Scientist: The target is a DUF3793 family protein from [Clostridium] aminophilum, possibly just one domain of it, and the binder is a 64-residue miniprotein.

Target sequence: MDSIFEKLLVEHCAPALCGLKAANLFRVNGMDGLTVCRIIECWNRKLNPCGISMQIVKQCGTDSFLVYVWRRKWLSHLLSGAKTREFLQTQGYRVDCDVNEMIRQLTIRLVRSENFPHEIGVFLGYPLTDVLGFIRNRGKNYTCAGYWKSYSGNAERAKKGFEAYMNCFRTCMDAYKHGVGVMQMVSAA

Starting binder: MDFDDYEFIFFGSLLVEFYRLTQSPRAREFLEKKGISYKLDSALKMSPEKLAEVIKEIIKELKK

Modelled complex:
């Protein structure tokens, strides 16, 4: 169970674990909620001292959960930006609060009915202009796509970001196959 | 797929799934027959829609 979850962390969260990205989000399937909660509690005891936090943000089905992994200082910095806070206010967020309260508001929106909160892109560290472009264009007419859909005129910068995340994933998976665990990856970052 | 988020947020999850599936020699052979590279660099160049379609085709092939 725990070794299965550690592999999921490497596969889905390598950029956040290695300090290249503010946060990652992934789906865990085939594991009951009590087991996922216990595993997350154990990981938080090890990761919180490194400035990384993990939590369930949505139950997608009986044994299916969305798990959010985030760097506390980095996300706090991103969400403190004036344009970012103004945008989140237009989405109904209270912005006169700390990062934990901002995440709580996101989790409420993730659990609400069929409207997926596209502002989650900000919580994943994607450029605000690309999140706004996605919403404005209803996900169409993007300049390029990879880990996110970019609407910037500078597609080259977005593509370099995509390549950096892919290379991080590849490197961490190779290290994991050779016995390097998540805590070693976090320490080496 | 039951996530609208594949169009916006979970492209990384598509790459992970592609990576997992292409560790299978059957999946690699299937892709080669279709003229599709099983390397991650190639997957990153696909649109999210195309990559999702390719993943579905691989899963269907592996269930045979």
């Amino acid at each position: 169970m725990d070794s299965i979850f550690e592999k999921l962390l490497v596969e889905h969260c390598a950029p956040a674990l290695c300090g290249l990205k503010a946060a990652n989000l992934f789906r865990v399937n085939g594991m009951d909620g009590l087991t996922v909660c216990r595993i997350i509690e154990c990981w938080n005891r090890k990761l919180n001292p490194c400035g990384i936090s993990m939590q369930i943000v949505k139950q997608c089905g009986t044994d299916s959960f969305l798990v959010y992994v985030w760097r506390r200082k980095w996300l706090s910095h991103l969400l403190s930006g004036a344009k970012t806070r103004e945008f989140l206010q237009t989405q109904g967020y209270r912005v006169d609060c700390d990062v934990n309260e901002m995440i709580r508001q996101l989790t409420i929106r993730l659990v609400r009915s069929e409207n997926f909160p596209h502002e989650i892109g900000v919580f994943l560290g994607y450029p605000l202009t690309d999140v706004l472009g996605f919403i404005r264009n209803r996900g169409k007419n993007y300049t390029c796509a990879g880990y996110w859909k970019s609407y910037s005129g500078n597609a080259e910068r977005a593509k370099k970001g995509f390549e950096a995340y892919m290379n991080c994933f590849r490197t961490c998976m190779d290290a994991y196959k050779h016995g390097v665990g998540v805590m070693q990856m976090v320490s080496a970052a | 797929m039951d996530f609208d988020d594949y169009e916006f947020i979970f492209f990384g999850s598509l790459l992970v799934e592609f990576y997992r599936l292409t560790q299978s020699p059957r999946a690699r052979e299937f892709l080669e027959k279709k003229g599709i590279s099983y390397k991650l660099d190639s997957a990153l160049k696909m649109s999210p829609e195309k990559l999702a379609e390719v993943i579905k085709e691989i899963i269907k092939e592996l269930k045979k």

What is the site like?

Colleague: It is a largely hydrophobic surface of helices, loops and strands, with charged residues among them. The binder's first helix reaches from target F134 past Y147 to F169, while its third lies against target F162, M166 and R170. All structures and binding outcomes here are computed, with no measured affinities behind them.

Scientist: Does the F11L/V16F/D41N/L44I mutant lose affinity for the target?

Colleague: Yes, it is predicted to. In the starting design, our incumbent, binder F11 rests on target G146 and Y147, V16 on E11, H12 and F169, and L44 on Y147, F162, E163 and M166. Binder D41 pairs with target R170, a salt bridge that neutral asparagine cannot make. The mutant has no reliable pose, and no single mutation can be blamed.

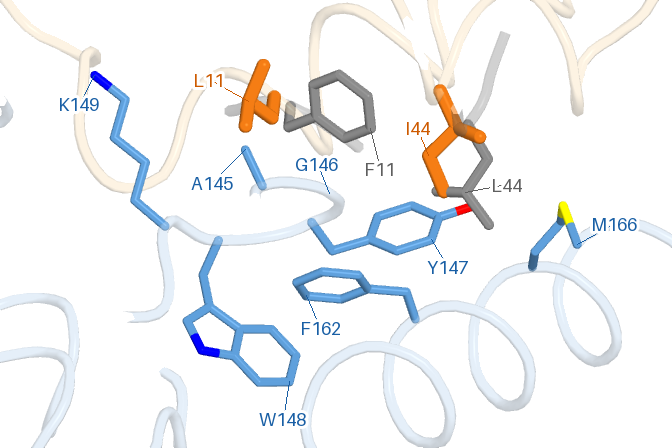
Binder L44I and F11L near target Y147, W148, F162 and M166, with old side chains gray, new ones orange and target residues blue. Here and below, any dashes link polar atoms that lie close in one sampled model; the description keeps to bonds found in a majority of the models.

Scientist: Does F8L/T22V/L40I/L44I bind more tightly than the incumbent?

Colleague: No, predicted binding is weaker. Binder F8 lies against target H118, G121 and F134, L40 against M166 and F169, and T22 has no lasting contact. Losing a ring and moving the branch point of both leucines could spoil the fit, but the mutant's placement is too uncertain to tell.

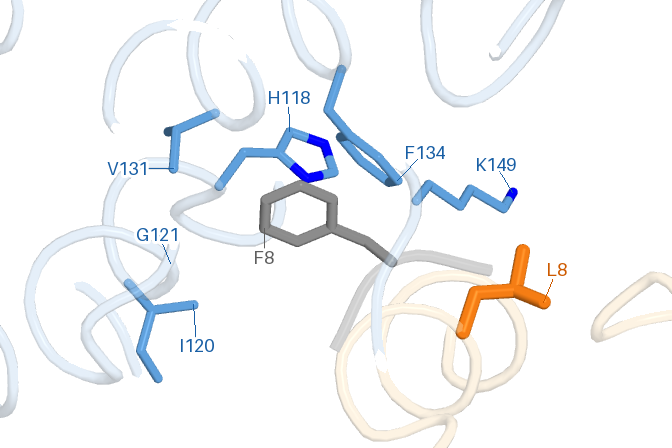
Binder F8L among target H118, I120, G121 and F134.

Scientist: Should I prioritize L40N when choosing binders to make?

Colleague: No, predicted binding falls. Leucine here, in the binder's third helix, covers target M166 and F169. No dependable pose emerges for asparagine, whose polar amide probably suits those greasy side chains poorly.

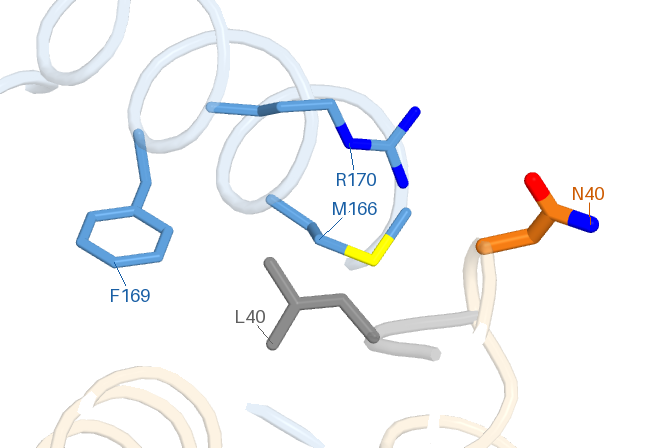
Binder L40N, overlaid on the earlier pose, beside target M166, F169 and R170.

Scientist: Does F11W/L44I/E49A cost affinity?

Colleague: Yes, affinity is expected to drop. The binder puts a larger ring where F11 meets target Y147, reshapes L44, and gives up the salt bridge from E49 to target K149. Any of these might matter, and the new contacts are unresolved.

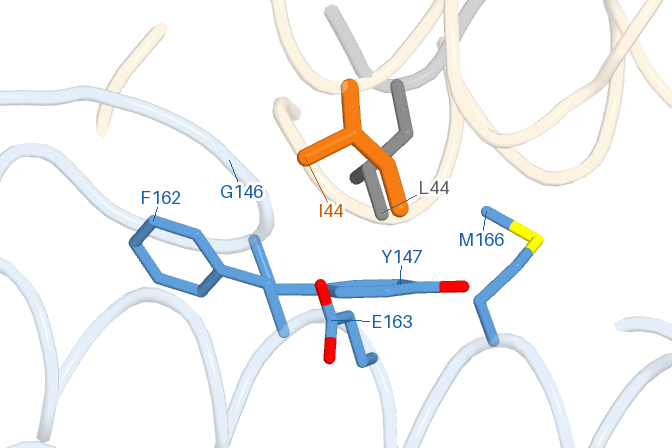
Binder L44I beside target Y147, F162, E163 and M166.

Scientist: Is F3M a tighter binder than the incumbent?

Colleague: No, it is modelled as weaker. F3, in the binder's opening loop, leans on target R27 and C60. Flexible methionine may be a poor substitute for a flat ring there, though the mutant has no clear pose to confirm that.

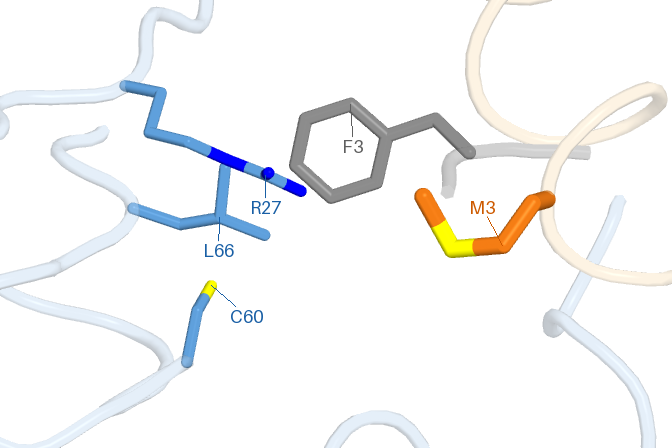
Binder F3M near target R27, C60 and L66.

Scientist: Does F3M/L44V deserve priority?

Colleague: No, computed binding falls, with no settled pose. Valine is shorter than the binder's leucine and may not reach target F162 and M166 as well. But F3M is unfavorable alone, so the valine's share is unknown.

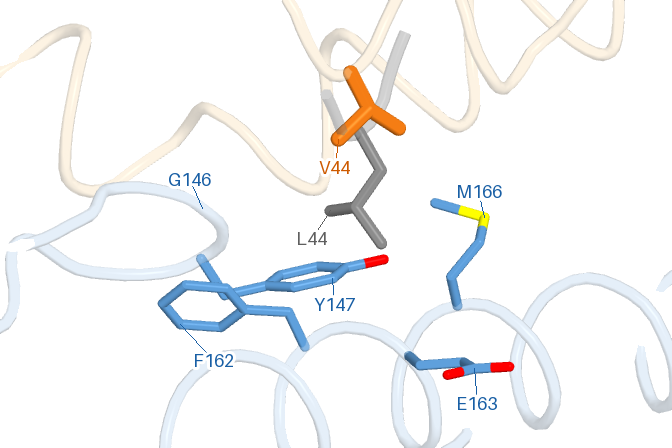
Binder L44V beside target Y147, F162 and M166.

Scientist: Does D5W/E7Q/L15P/S47T lose affinity?

Colleague: Yes, in the prediction. Binder D5 touches target F116 and L15 touches Y147, while E7 and S47 only graze the target. Proline well inside the first helix could break its backbone hydrogen bonding, but that is a guess, given the accompanying mutations and no trustworthy pose.

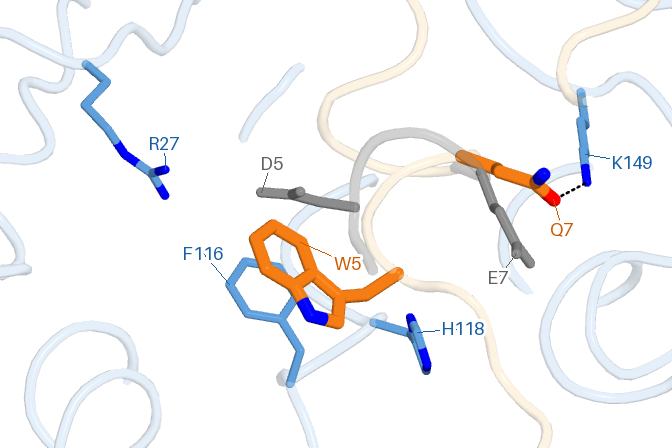
Binder D5W and E7Q with target R27, F116, H118 and K149.

Scientist: Does E49I bind more tightly?

Colleague: No, weaker binding is predicted. E49, in the binder's fourth helix, forms a salt bridge with target K149. Isoleucine offers neither charge nor side-chain hydrogen bonds, which may matter at this polar spot, although its position cannot be pinned down.

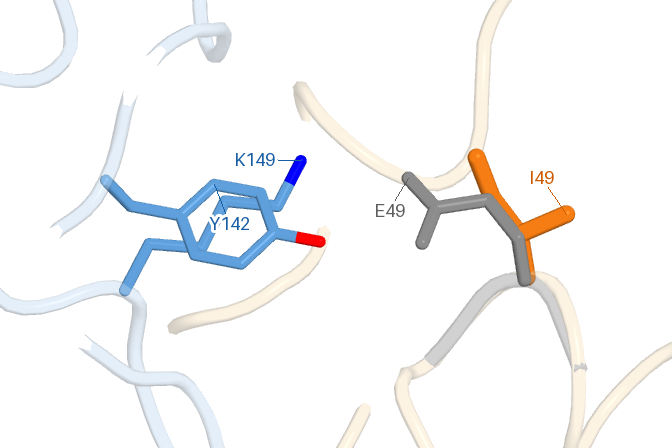
Binder E49I, overlaid on the earlier pose, near target Y142 and K149.

Scientist: Should I prioritize F11L on its own?

Colleague: Yes, predicted binding rises, and it becomes the incumbent. The binder's phenylalanine sits on target G146 and Y147, whereas leucine sits on Y147 and W148. The smaller side chain may nestle better against those aromatics, even though binder L44 loses touch with target E163. The earlier combination containing F11L hid this benefit.

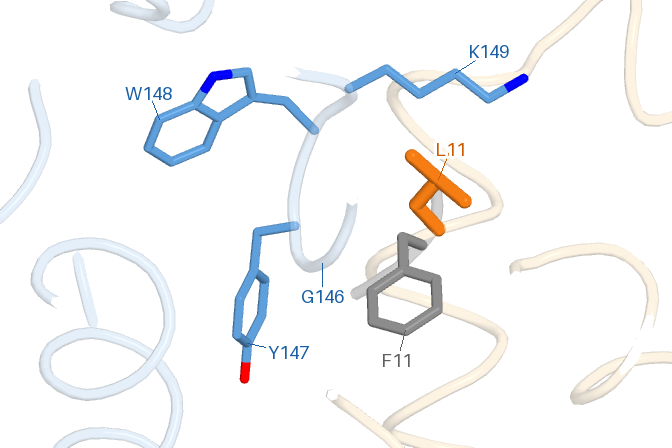
Binder F11L against target G146, Y147, W148 and K149.

Scientist: Does Y6L/F8Y/Y19E lose affinity?

Colleague: Yes, the predicted loss is large, and no convincing pose remains. Binder Y6 has no regular partner, and F8 now lies among target G121, Y126, F134 and W148. Binder Y19 covers target F169 and M173 and hydrogen-bonds to K177. Glutamate would forfeit that aromatic packing, making Y19E a plausible but unproven culprit.

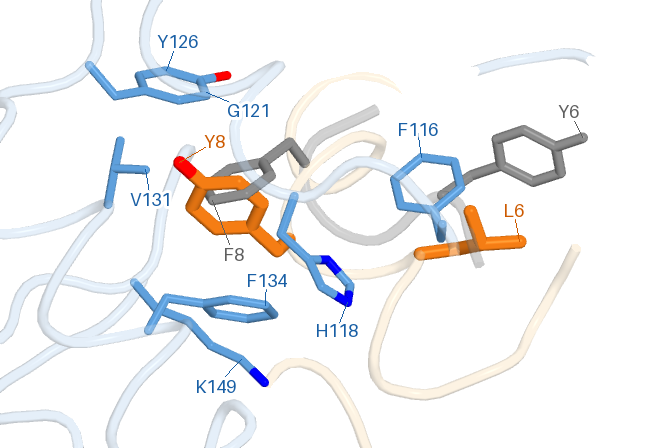
Binder F8Y and Y6L near target H118, G121, Y126 and F134.

Scientist: Does F8Y/L11N/D41E bind more tightly than the incumbent?

Colleague: Yes, it is computed to, and all three mutations carry forward. Binder Y8 keeps target F134 and meets K149 in place of G121, Y126 and W148. Binder N11 leaves target W148, stays on Y147 and hydrogen-bonds to the backbone of G146. Binder E41 retains aspartate's contact with target M166 and salt bridge to R170, and E49 regains its bridge to K149. The credit cannot be divided, but tyrosine at binder position 8 is evidently tolerable.

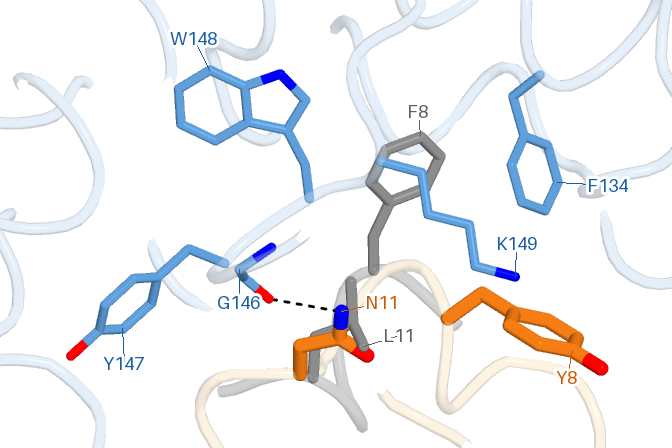
Binder F8Y and L11N near target F134, G146, Y147 and K149, with the old binder overlaid on the new pose.

Scientist: Is D2H/D4L/L40V/L44I one to prioritize?

Colleague: No, predicted binding falls steeply. Binder D2 and D4 have no stable contacts, but L40 and L44 together cover target M166, F169, F162 and Y147. Valine and isoleucine branch close to the backbone and favor helices less than leucine, so packing may suffer. The mutant's contacts are uncertain, and neither swap is isolated.

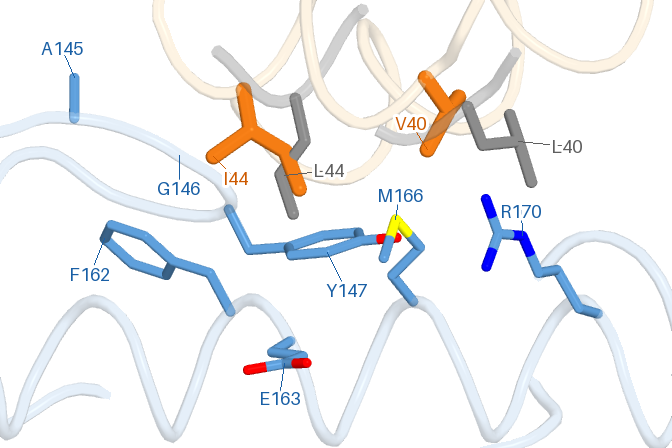
Binder L44I and L40V facing target Y147, F162, M166 and R170.

Scientist: Does N11L/L15F lose affinity?

Colleague: No, it gains predicted affinity and takes over as incumbent. Binder L11 gives up asparagine's hydrogen bond and returns to target Y147 and W148. Binder F15 covers target G146 as well as the Y147 that leucine touches. The pair may cover this loop better, with the ring lying close over the glycine. The gain comes despite binder E49 losing its bridge to target K149, so that bridge looks dispensable.

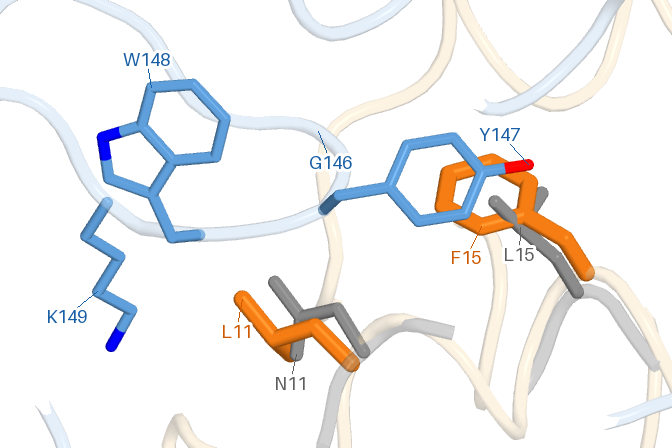
Binder N11L and L15F against target G146, Y147 and W148.

Scientist: Does D4G/D5E/G12P/K39D bind more tightly?

Colleague: Yes, the prediction is tighter binding, making this the incumbent. Binder E5 rests on target F116, whereas aspartate only brushes H118 and F134. Binder G4 and P12 make glancing contacts, and position 39 has no steady partner before or after.

Nearby, binder F3 gains target R138, E7 gains F134, and Y8 gains I120 but loses a hydrogen bond to the H118 backbone. Binder I9 leaves target I120 and L124. Glycine and proline might help reseat the start of the binder, but these mixed changes don't clearly explain the gain.

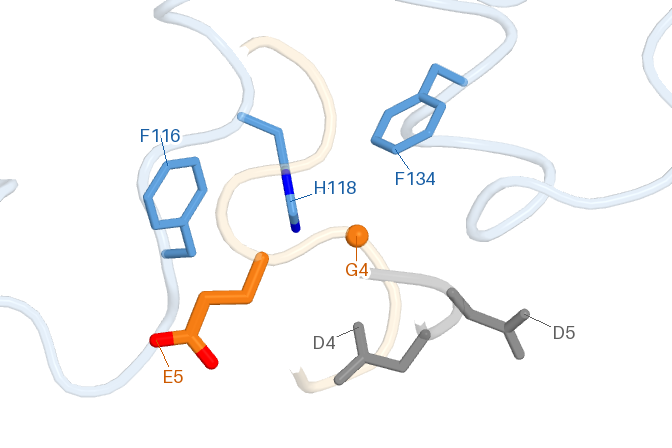
Binder D5E and D4G near target F116, H118 and F134, with the old binder overlaid on the new pose.

Scientist: Should V16N/E41W/E49A be a priority?

Colleague: No, expected binding drops sharply. Binder V16 sits against target E11 and H12, while asparagine instead touches F169 and hydrogen-bonds to Y147. Binder W41 abandons target M166 and the R170 salt bridge for K159, and A49 loses glutamate's hydrogen bond to Y142. Binder L11 also slips off target W148, and Y19 loses F169 and its hydrogen bond to K177. The new contacts apparently cannot repay such widespread losses.

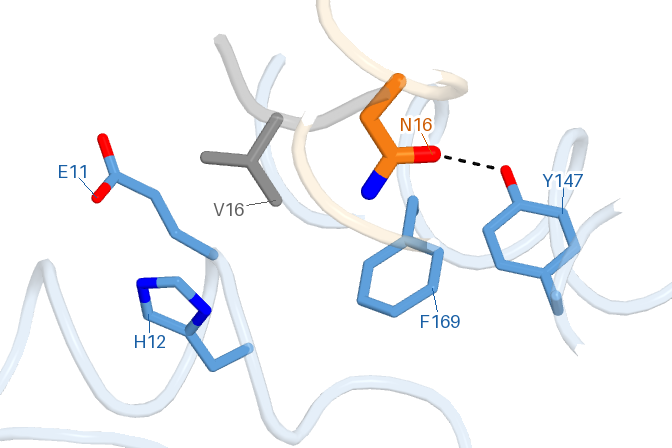
Binder V16N among target E11, H12, Y147 and F169.

Scientist: Does R20L lose affinity?

Colleague: Yes, a great deal by prediction. R20, in the binder's first helix, forms a salt bridge with target E11. Leucine cannot, and the mutant finds no credible pose. As this is the only mutation, the charge pair is probably an important anchor.

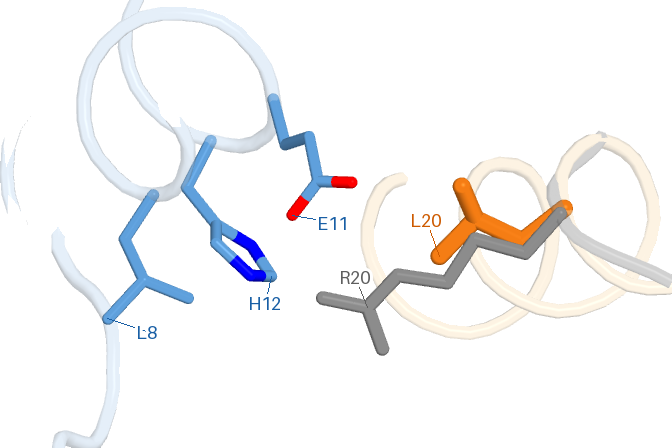
Binder R20L, overlaid on the earlier pose, near target L8, E11 and H12.

Scientist: Which design comes out best overall?

Colleague: The incumbent, which differs from the start by D4G/D5E/F8Y/F11L/G12P/L15F/K39D/D41E. It is predicted to bind far better, with a confidently modelled interface.

Final binder: MDFGEYEYIFLPSLFVEFYRLTQSPRAREFLEKKGISYDLESALKMSPEKLAEVIKEIIKELKK

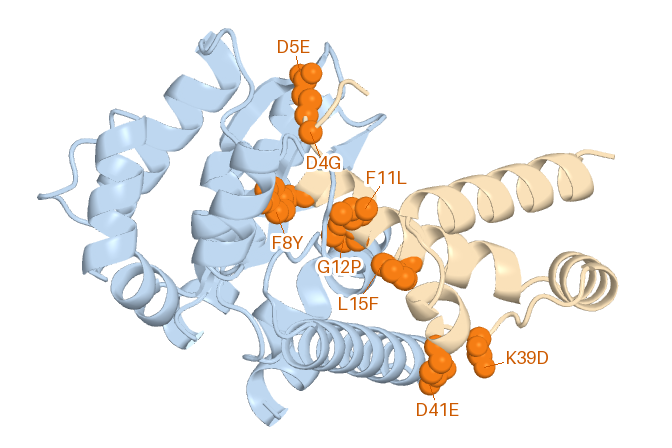
The final complex, with the target pale blue, the binder pale orange and side chains that differ from the start as orange spheres.

Scientist: So what does this target want from a binder?

Colleague: The predictions favor a hydrophobic face held by polar anchors. On the binder's first helix, that means an aromatic at 8 against target I120, L124 and Y126, leucine at 11 against W148, and phenylalanine at 15 over G146 and Y147. Further along, they favor valine at 16, tyrosine at 19 reaching target F169, M173 and K177, and arginine at 20 for target E11. On the third helix, they favor leucines at 40 and 44 against the target's F162, M166 and F169, with an acid at 41 for R170.

The clearest things to avoid in the binder are the single mutations that weaken predicted binding: F3M, L40N, E49I and especially R20L. Isoleucine or valine at 40 or 44 also appears only in weaker mutants, but always with other mutations, so that warning is less certain.